The target was a DUF6265 domain-containing protein from Nevskiaceae.

Target sequence: MHFEENTMRIPVLIAALAISTNAFAADTPRATDFKWMSGCWGYESGGSSYEEHWLAPSGNTILGIAHRDADGYTRDFDYLRIVTSGTGFDFVSQPKGDPELRYGMTTQKKGSSVTFESLSGLGFPTRITYEYTAPDSLKVRFEGRSEANQPMMNIFPMKRKSCSVN

Starting binder sequence: VEFSVRLEVRGEDGSVHIFEFESDSNDFDEEEILEEMLDVIRKAMERSGGPVDAVLEIRDGPPIFIAFLKNFSLDELRDIYRKYMRNR

Predicted structure:
């Protein structure tokens, strides 16, 4: 009777158990990483306004909409989402009637800030940064370059507002 | 309506030249503001004897707009400002 046969059966089981005890994908990106963005946010001055409305995280996505008004007219609106992508996230913007624009996450401070950058590096914006200051401030910064390659940015220092429901 | 423009111009000699304009209404001449900014830049170039850098900031509601101008022509400032004002 071969004593060594018992040892050969055990190594395979140990290897399988070791694989099962590997670090969990605790770093798996989850849409709930952006629950600090959920809610209604606005910035207005001089009869003009900019708003972002972000839904609660669901599935692998957080959905939003951006809306800019001036002088009683809608000037722009975009369908927005942050969606899981590999080990990180993408920001996707779809201006009404236009193709989607996609930006990959480059920097994150969980619960407080995120930066996304254009995969092509062309156009404006090429970098989008959200900064949350609890409980009621959300600033978004859009960065890029002019046609003459001069750096430019648009800053929207938004405040939390009631979502319009009754 | 609240509107403001600030242009900070920095010469190679370390000099700083600032243009500011503020208004509570839209009854200002947008092209006059542009010409005053260009005059500040021209004067700064003459005094420093060389090219200048600038920062343009415009606040007129959403957004707060900022442009950083380095090794630039007067036409570049004109184009950036006019494009902003057309789309506000």
């Amino acid at each position: 009777m071969h004593f060594e046969e018992n040892t050969m059966r055990i190594p395979v089981l140990i290897a399988a158990l070791a694989i099962s005890t590997n670090a969990f994908a605790a770093d798996t990106p989850r849409a709930t990483d952006f629950k600090w963005m959920s809610g209604c946010w606005g910035y207005e001055s001089g009869g003009s306004s900019y708003e972002e409305h972000w839904l609660a995280p669901s599935g692998n996505t957080i959905l939003g909409i951006a809306h800019r008004d001036a002088d009683g007219y809608t000037r722009d609106f975009d369908y927005l989402r942050i969606v899981t992508s590999g080990t990180g996230f993408d920001f996707v913007s779809q201006p009404k009637g236009d193709p989607e624009l996609r930006y990959g996450m480059t920097t994150q401070k969980k619960g407080s800030s995120v930066t996304f950058e254009s995969l092509s590096g062309l156009g404006f914006p090429t970098r989008i940064t959200y900064e949350y200051t609890a409980p009621d401030s959300l600033k978004v910064r859009f960065e890029g370059r002019s046609e003459a390659n001069q750096p430019m940015m648009n800053i929207f220092p938004m405040k939390r507002k009631s979502c319009s429901v009754n | 309506v609240e509107f403001s423009v600030r242009l900070e111009v920095r010469g190679e000699d370390g000099s700083v030249h600032i243009f500011e304009f503020e208004s509570d209404s839209n009854d200002f001449d947008e092209e006059e503001i542009l010409e005053e900014m260009l005059d500040v830049i021209r004067k700064a170039m003459e005094r420093s004897g060389g090219p200048v850098d600038a920062v343009l900031e415009i606040r007129d509601g959403p957004p707060i707009f900022i442009a950083f101008l380095k090794n630039f022509s007067l036409d570049e400032l004109r184009d950036i400002y006019r494009k902003y004002m057309r789309n506000r």

Every structure and outcome here is a computational prediction, and none comes from a binding assay.

## Variant 1: Lys70Tyr and Arg88Glu

In the starting binder, the first parent, loop residue Lys70 made a backbone hydrogen bond to target Gln150, and the terminal Arg88 grazed target Arg68. As far as predicted binding went, Lys70Tyr with Arg88Glu was strongly detrimental, and the parent stayed. The variant could not be placed reliably on the target, so there were no contacts to explain the loss. Both mutations removed positive charge, but either could have been responsible.

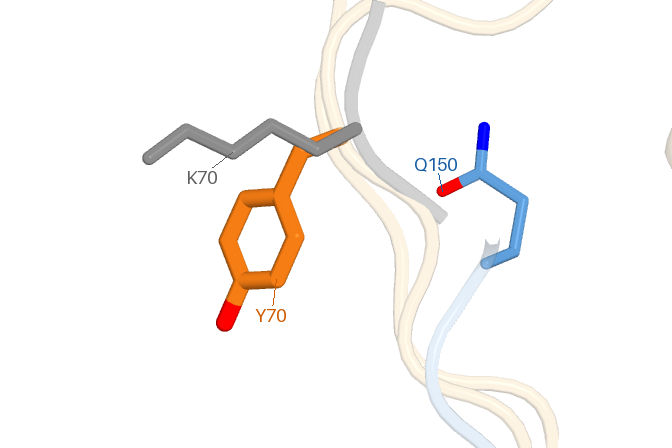
Lys70Tyr near target Gln150, overlaid on the parent's pose, with the old side chain gray, the new one orange and target residues blue. Only one of the repeated predictions is pictured each time, with dashes for its possible hydrogen bonds; a bond that most other predictions lack is treated as absent in the text.

## Variant 2: Ile64Met and Phe68Arg

Both positions lay in the binder's fourth strand, which paired backbone to backbone with the target: Ile64 with Ile155, and Phe68 with Pro151. Ile64 also rested against target Pro157, and Phe68 against Pro151 and Met153. Given these mutations, the model expected greatly diminished binding, so neither was kept. The backbone hydrogen bonds survived, but the packing at both positions vanished, suggesting that strand pairing alone was not enough.

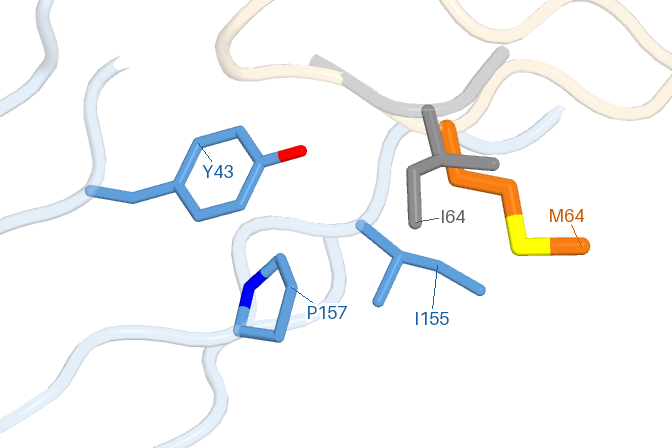
Ile64Met with target Tyr43, Ile155 and Pro157.

## Variant 3: Val1Phe, Ile64Met and Phe65Lys

Val1 brushed target Gly46, Ile64 lay against Pro157, and its strand neighbor Phe65 covered Met152. The three mutations seemed to hurt predicted binding badly, and were dropped. Phe1 only skimmed target Ser45, Met64 traded Pro157 for Ile155, and Lys65 hardly reached Met153 and Asn154. Binder Tyr84 took over at Met152, but perhaps could not compensate for the disturbed strand.

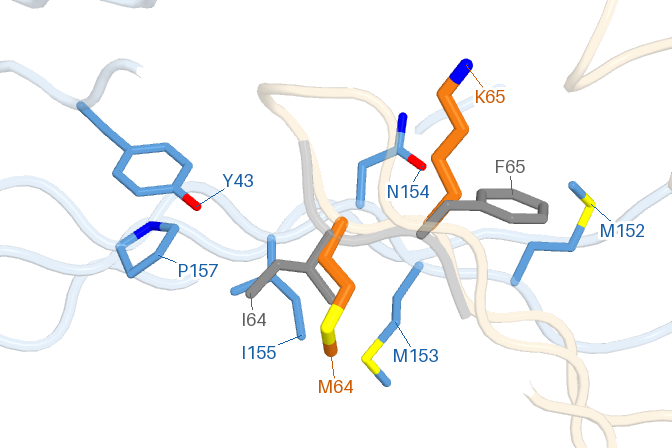
Ile64Met and Phe65Lys with target Tyr43, Met152, Met153, Asn154, Ile155 and Pro157.

## Variant 4: Glu2Ser, Ala67Tyr and Leu69Phe

Glu2, in the first strand, made slight contact with target Gly46. In the pairing strand, Ala67 scarcely reached target Pro151 and Met152, while Leu69 leaned on Gln150. When the binder took on these mutations, the result was a predicted improvement in binding, and this became the parent.

Tyr67 now lay against target Ser146 and Met152, contacts previously made by binder Ile80 and Phe65. Ser2 and Phe69 touched the target only lightly. Elsewhere, binder Asp60 and Pro62 reached target Ser45, and Ile64 reached Tyr43. A ring filling space that alanine left open was a plausible explanation, although Ala67Tyr was not tested alone.

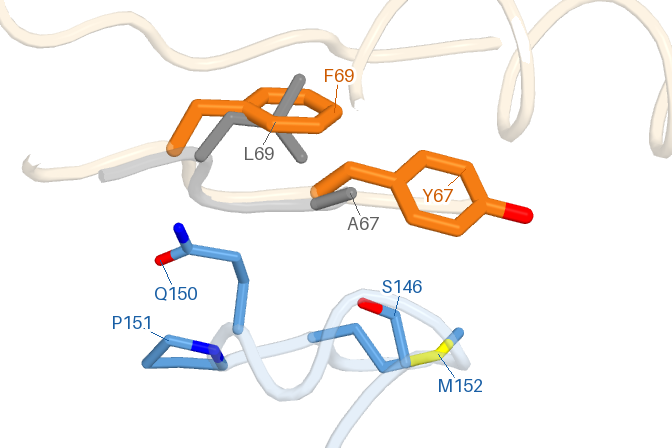
Ala67Tyr and Leu69Phe with target Ser146, Gln150, Pro151 and Met152.

## Variant 5: Ser2Pro, Ile64Thr and Phe68Met

Ser2 grazed target Gly46, Ile64 contacted Tyr43 and Pro157, and Phe68 covered Pro151 and Met153. The binder carrying these mutations fell far short of the parent in predicted binding and was set aside. Met68 preserved the phenylalanine's contacts, but Thr64 kept only its backbone bond and Pro2 had no consistent contact. The smaller, polar threonine may have left hydrophobic surface uncovered, and proline may have disrupted the first strand.

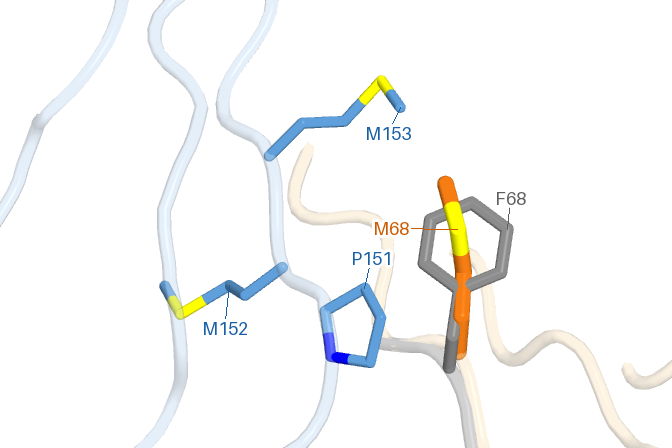
Phe68Met with target Pro151, Met152 and Met153.

## Variant 6: Ser23Asp, Pro62Asp and Ile64Glu

Ser23, in the second strand, had no regular target contact. Pro62, in the loop before the pairing strand, nestled among target Tyr43, Ser45, Ser48, Ser49, Tyr50 and Phe156, with Ile64 alongside at Tyr43 and Pro157. The expected effect on affinity was severely detrimental, and the parent stood. No dependable complex emerged. Burying carboxylates against an aromatic patch would cost them their hydration, which probably contributed.

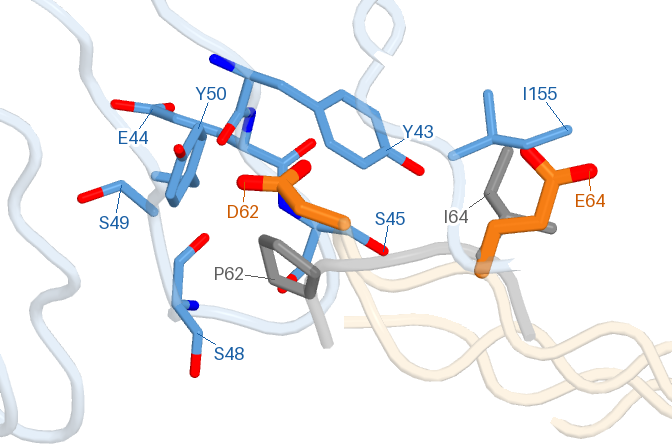
Pro62Asp and Ile64Glu, overlaid on the parent's pose, near target Tyr43, Ser45, Ser48, Ser49, Tyr50 and Ile155.

## Variant 7: Asp60Leu and Phe69Leu

Asp60, in the third strand, made a backbone hydrogen bond to target Ser45, and Phe69 brushed Gln150. For predicted binding, this pair was detrimental and was not retained. Leu60 lost the bond and merely skirted Ser45 and Gly46, while Leu69 regained its original packing against Gln150. These small shifts did not clearly account for the decline.

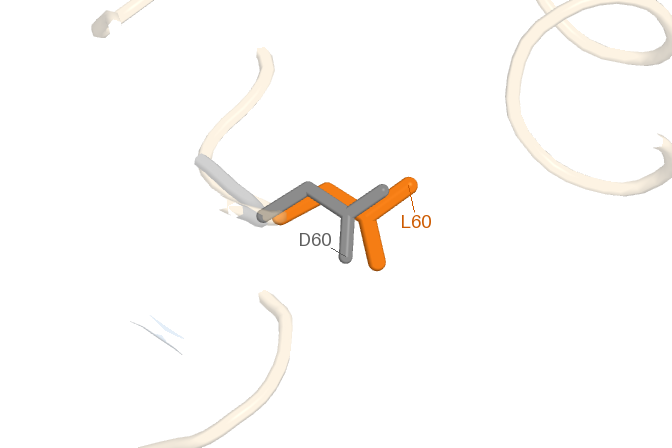
Asp60Leu, with no target residue near enough to be drawn.

## Variant 8: Asp60Glu, Tyr67Asn and Lys83Arg

Asp60 bonded to target Ser45, Tyr67 spanned Ser146 and Met152, and Lys83, in the second helix, had no persistent contact. With these mutations, the model expected much weaker binding, leaving the parent in place. Glu60 lost touch with the target, and Asn67 retained Met152 but not Ser146. Arg83 formed a salt bridge with target Glu147, apparently too little to offset losses that included the ring at 67.

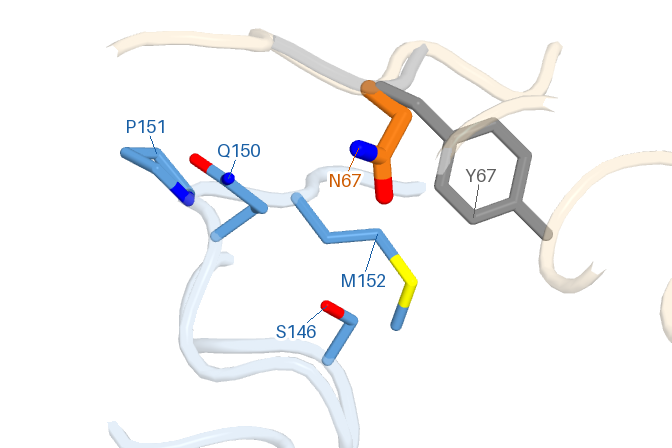
Tyr67Asn with target Ser146, Gln150, Pro151 and Met152.

## Variant 9: Tyr67Trp and Lys83Ser

The parent's Tyr67 lay over target Ser146 and Met152, while Lys83 had no fixed partner. These mutations seemed to do little to predicted binding, so the parent was retained. Trp67 contacted Met152 without Ser146, and Ser83 stayed free. The backbone bond to target Gln150 passed from binder Lys70 to Phe68. Since both asparagine and tryptophan lost Ser146, aromatic bulk over Met152 may have mattered more than that contact.

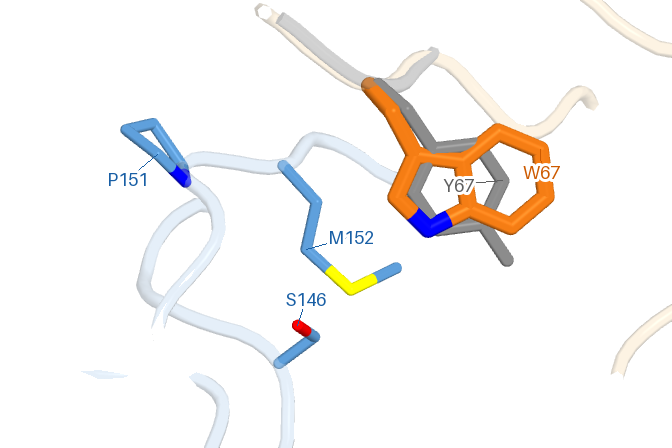
Tyr67Trp with target Ser146, Pro151 and Met152.

## Variant 10: Ile64Leu and Glu76Trp

Ile64 paired with target Ile155 and touched Tyr43 and Pro157, while Glu76, in the second helix, grazed Ala148 and Gln150. Taking on both mutations brought a large predicted loss of binding, and they were discarded. The model found no convincing placement. Leucine lacks the beta branching that suits isoleucine to a strand, but a bulky tryptophan at the interface rim was an equally possible cause.

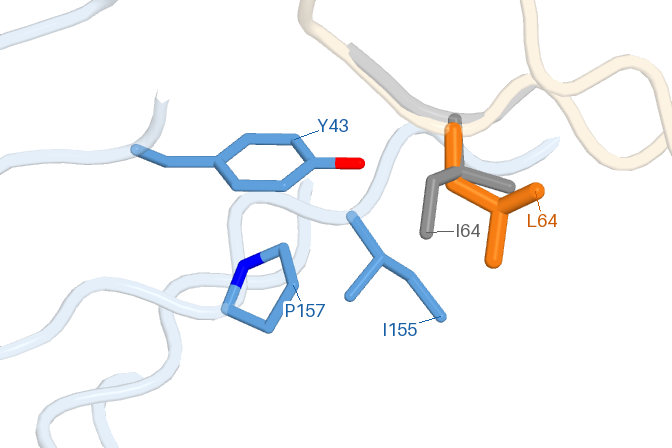
Ile64Leu with target Tyr43, Ile155 and Pro157.

## Variant 11: Pro62Val and Phe72Tyr

Pro62 occupied the patch around target Tyr43, Tyr50 and Phe156, and loop residue Phe72 just reached Gln150. This variant greatly underperformed the parent in modelled binding and went no further. Val62 kept target Tyr43, Ser48 and Ser49 and gained Arg68, but lost Ser45, Tyr50 and Phe156. Tyr72 made no lasting contact. Proline's rigid ring may have held the loop in a shape that valine could not.

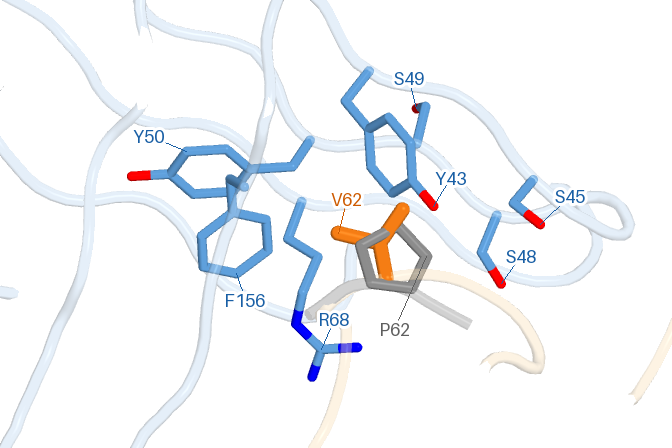
Pro62Val with target Tyr43, Ser45, Ser48, Ser49, Tyr50, Arg68 and Phe156.

## Variant 12: Ser2His, Asp60Phe and Ile80Leu

Ser2 skimmed target Gly46, Asp60 bonded to Ser45, and Ile80, in the second helix, had no stable contact. Little effect on affinity was predicted, and the parent remained. His2 settled against Gly46, while neither Phe60 nor Leu80 engaged the target. The Ser45 bond therefore looked dispensable, and a doubtful explanation for the earlier losses involving position 60.

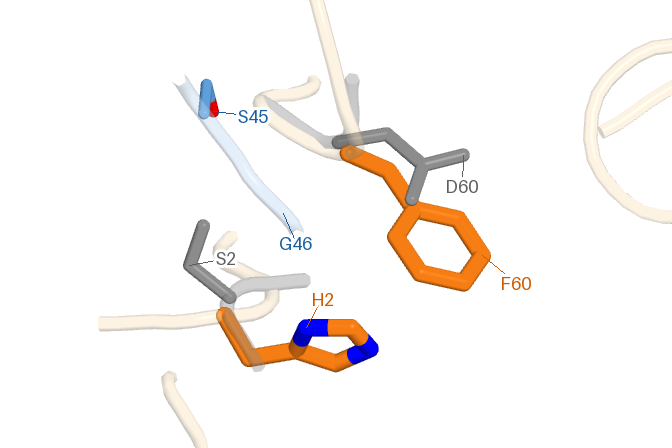
Ser2His and Asp60Phe with target Ser45 and Gly46.

## Variant 13: Ser2Tyr, Phe68Ile and Ile80Phe

Ser2 lightly touched target Gly46, Phe68 covered Pro151 and Met153, and Ile80 stood clear. In terms of predicted binding, the combination was detrimental and was not carried forward. Tyr2 rested on Gly46, and Phe80 stayed off the target. Ile68 kept Pro151 and took over the Gln150 backbone bond from binder Lys70, but no longer reached Met153, a gap that may have contributed.

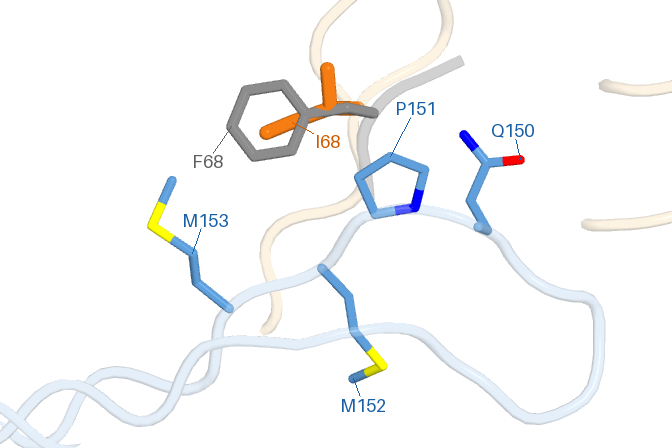
Phe68Ile with target Gln150, Pro151, Met152 and Met153.

## Variant 14: Ser2Thr, Pro62Phe and Phe68Leu

Ser2 sat at the fringe by target Gly46, Pro62 in the Tyr43 and Tyr50 patch, and Phe68 over Pro151 and Met153. Given these mutations, predicted binding was sharply diminished, so the parent held. Thr2 lost contact, and Leu68, like isoleucine, bonded to Gln150 but missed Met153. Phe62 kept most of proline's contacts and added target Arg68, while binder Ile64 lost Tyr43. Simply covering the patch did not appear sufficient.

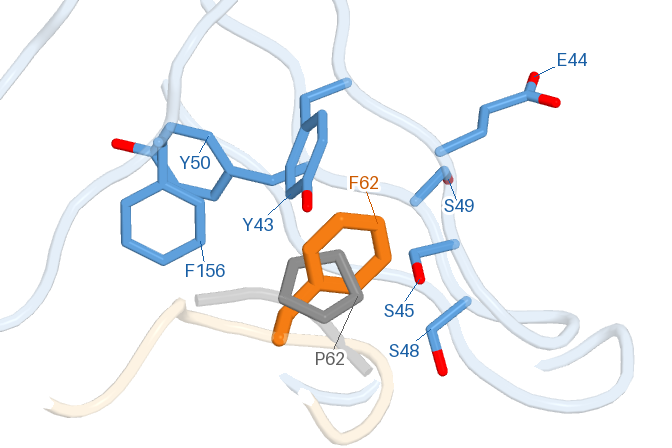
Pro62Phe with target Tyr43, Glu44, Ser45, Ser48, Ser49, Tyr50 and Phe156.

## Variant 15: Pro62Val and Phe68Asp

Pro62 and Phe68 held opposite ends of the paired segment, against target Tyr43 and Tyr50 at one end and Pro151 and Met153 at the other. Changing both seemed to hurt predicted binding greatly, and neither mutation was kept. This time Val62 retained Tyr50 and Phe156, again hinting that proline offered more than contact. Asp68 kept Pro151 but lost Met153, and its charge was probably ill suited to that nonpolar surface.

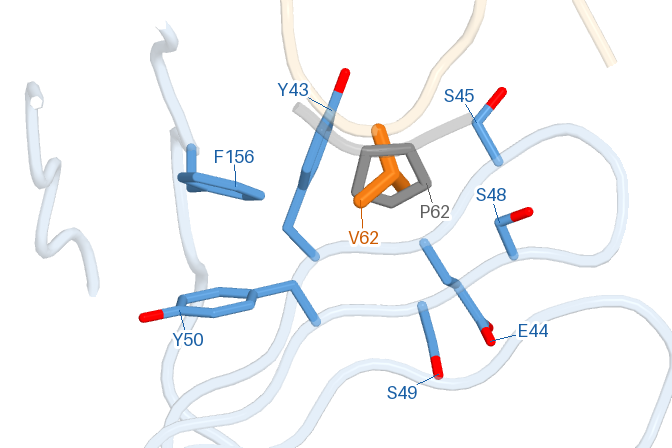
Pro62Val with target Tyr43, Glu44, Ser45, Ser48, Ser49, Tyr50 and Phe156.

## Variant 16: Pro63Gly and Lys70Arg

Pro63, at the start of the pairing strand, lay against target Asn154 and Phe156, and Lys70 made its backbone bond to Gln150. With both replaced, the result was a predicted improvement in binding, and this became the parent.

Arg70 kept the bond. Gly63 only brushed target Ile155 and Phe156, while binder Phe65 took up contact with Phe156. Pro62 gave up Ser45 and Phe156, and Asp60 lost its Ser45 bond. Removing proline may have let the strand settle more comfortably, though arginine's share could not be separated.

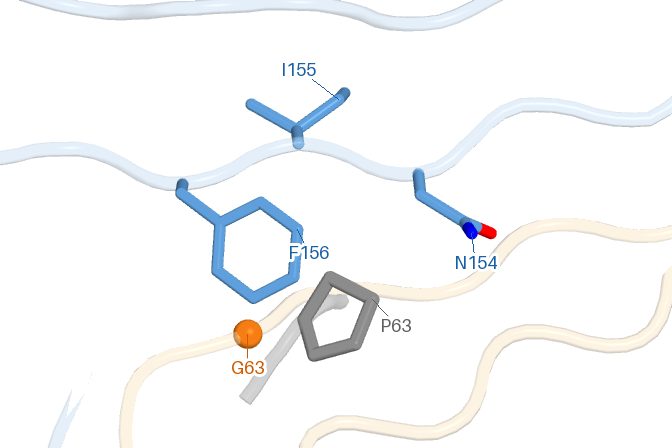
Pro63Gly with target Asn154, Ile155 and Phe156.

## Variant 17: Arg47Lys, Val55Ser and Gly63Lys

Arg47, in the first helix, and Val55, in the third strand, had no regular target contacts, and Gly63 skimmed target Ile155 and Phe156. This variant roughly matched the parent in predicted binding and did not replace it.

Lys47 and Ser55 stayed clear. Lys63 lay against target Asn154 and Phe156 in place of binder Phe65, with its charge close to the like-charged target Arg68. Binder Ile64 and Tyr67 gained contacts with target Pro157 and Ser146, while Phe68 lost Met153. Gains and losses may have cancelled, and glycine itself did not seem essential.

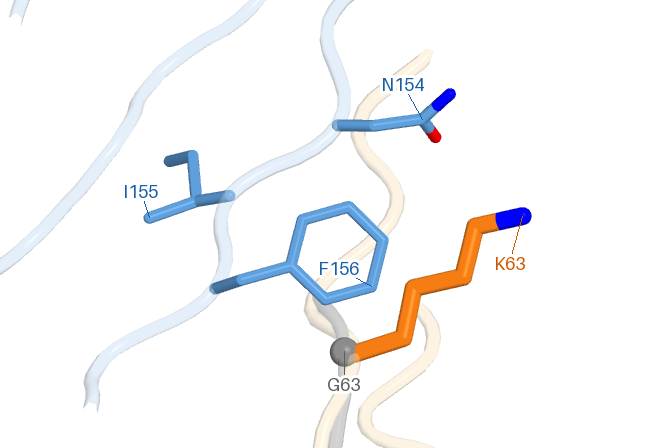
Gly63Lys with target Asn154, Ile155 and Phe156.

## What the predictions favor

The best design was variant 16, predicted to bind far better than the start, with a confidently modelled interface. It carried Glu2Ser, Pro63Gly, Ala67Tyr, Leu69Phe and Lys70Arg.

Final binder sequence: VSFSVRLEVRGEDGSVHIFEFESDSNDFDEEEILEEMLDVIRKAMERSGGPVDAVLEIRDGPGIFIYFFRNFSLDELRDIYRKYMRNR

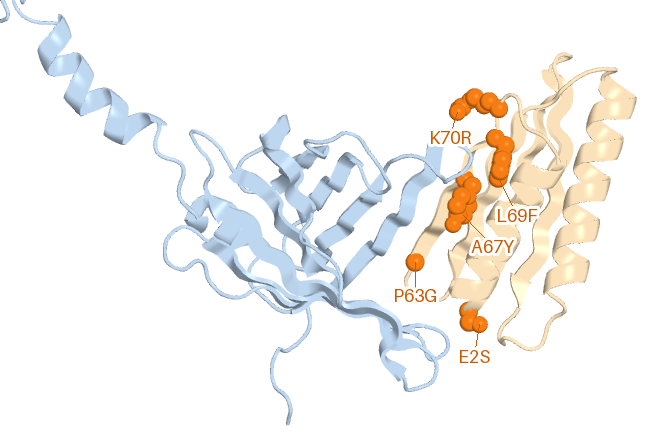
The final complex, with the target pale blue, the binder pale orange and side chains that differ from the start as orange spheres.

The predictions favored a largely hydrophobic binder strand, with Ile64, Ile66 and Phe68 paired through their backbones to target Ile155, Met153 and Pro151. Its side chains covered that same stretch: Phe65 on Asn154 and Phe156, Ile66 on Met153, a large aromatic at 67 on Met152, and Phe68 on Pro151 and Met153. Just before the strand, the model preferred a compact, rigid Pro62 against target Tyr43, Ser48, Ser49 and Tyr50, followed by glycine or lysine at 63.

Polar contacts completed the final rim. Binder Arg70 and Glu76 hydrogen-bonded to target Gln150, Lys83 formed a salt bridge with Glu147, and Arg88 made a backbone bond to target Arg68. Their individual value remained uncertain, whereas binder positions 2, 60 and 80 tolerated at least some substitutions.

Above all, the predictions argued against replacing Pro62, Ile64 or Phe68, whether with charged or other hydrophobic residues, and against lysine at 65 or a small polar residue at 67. Every such variant was predicted to bind worse, although each carried more than one mutation, so the evidence lay in the recurring pattern.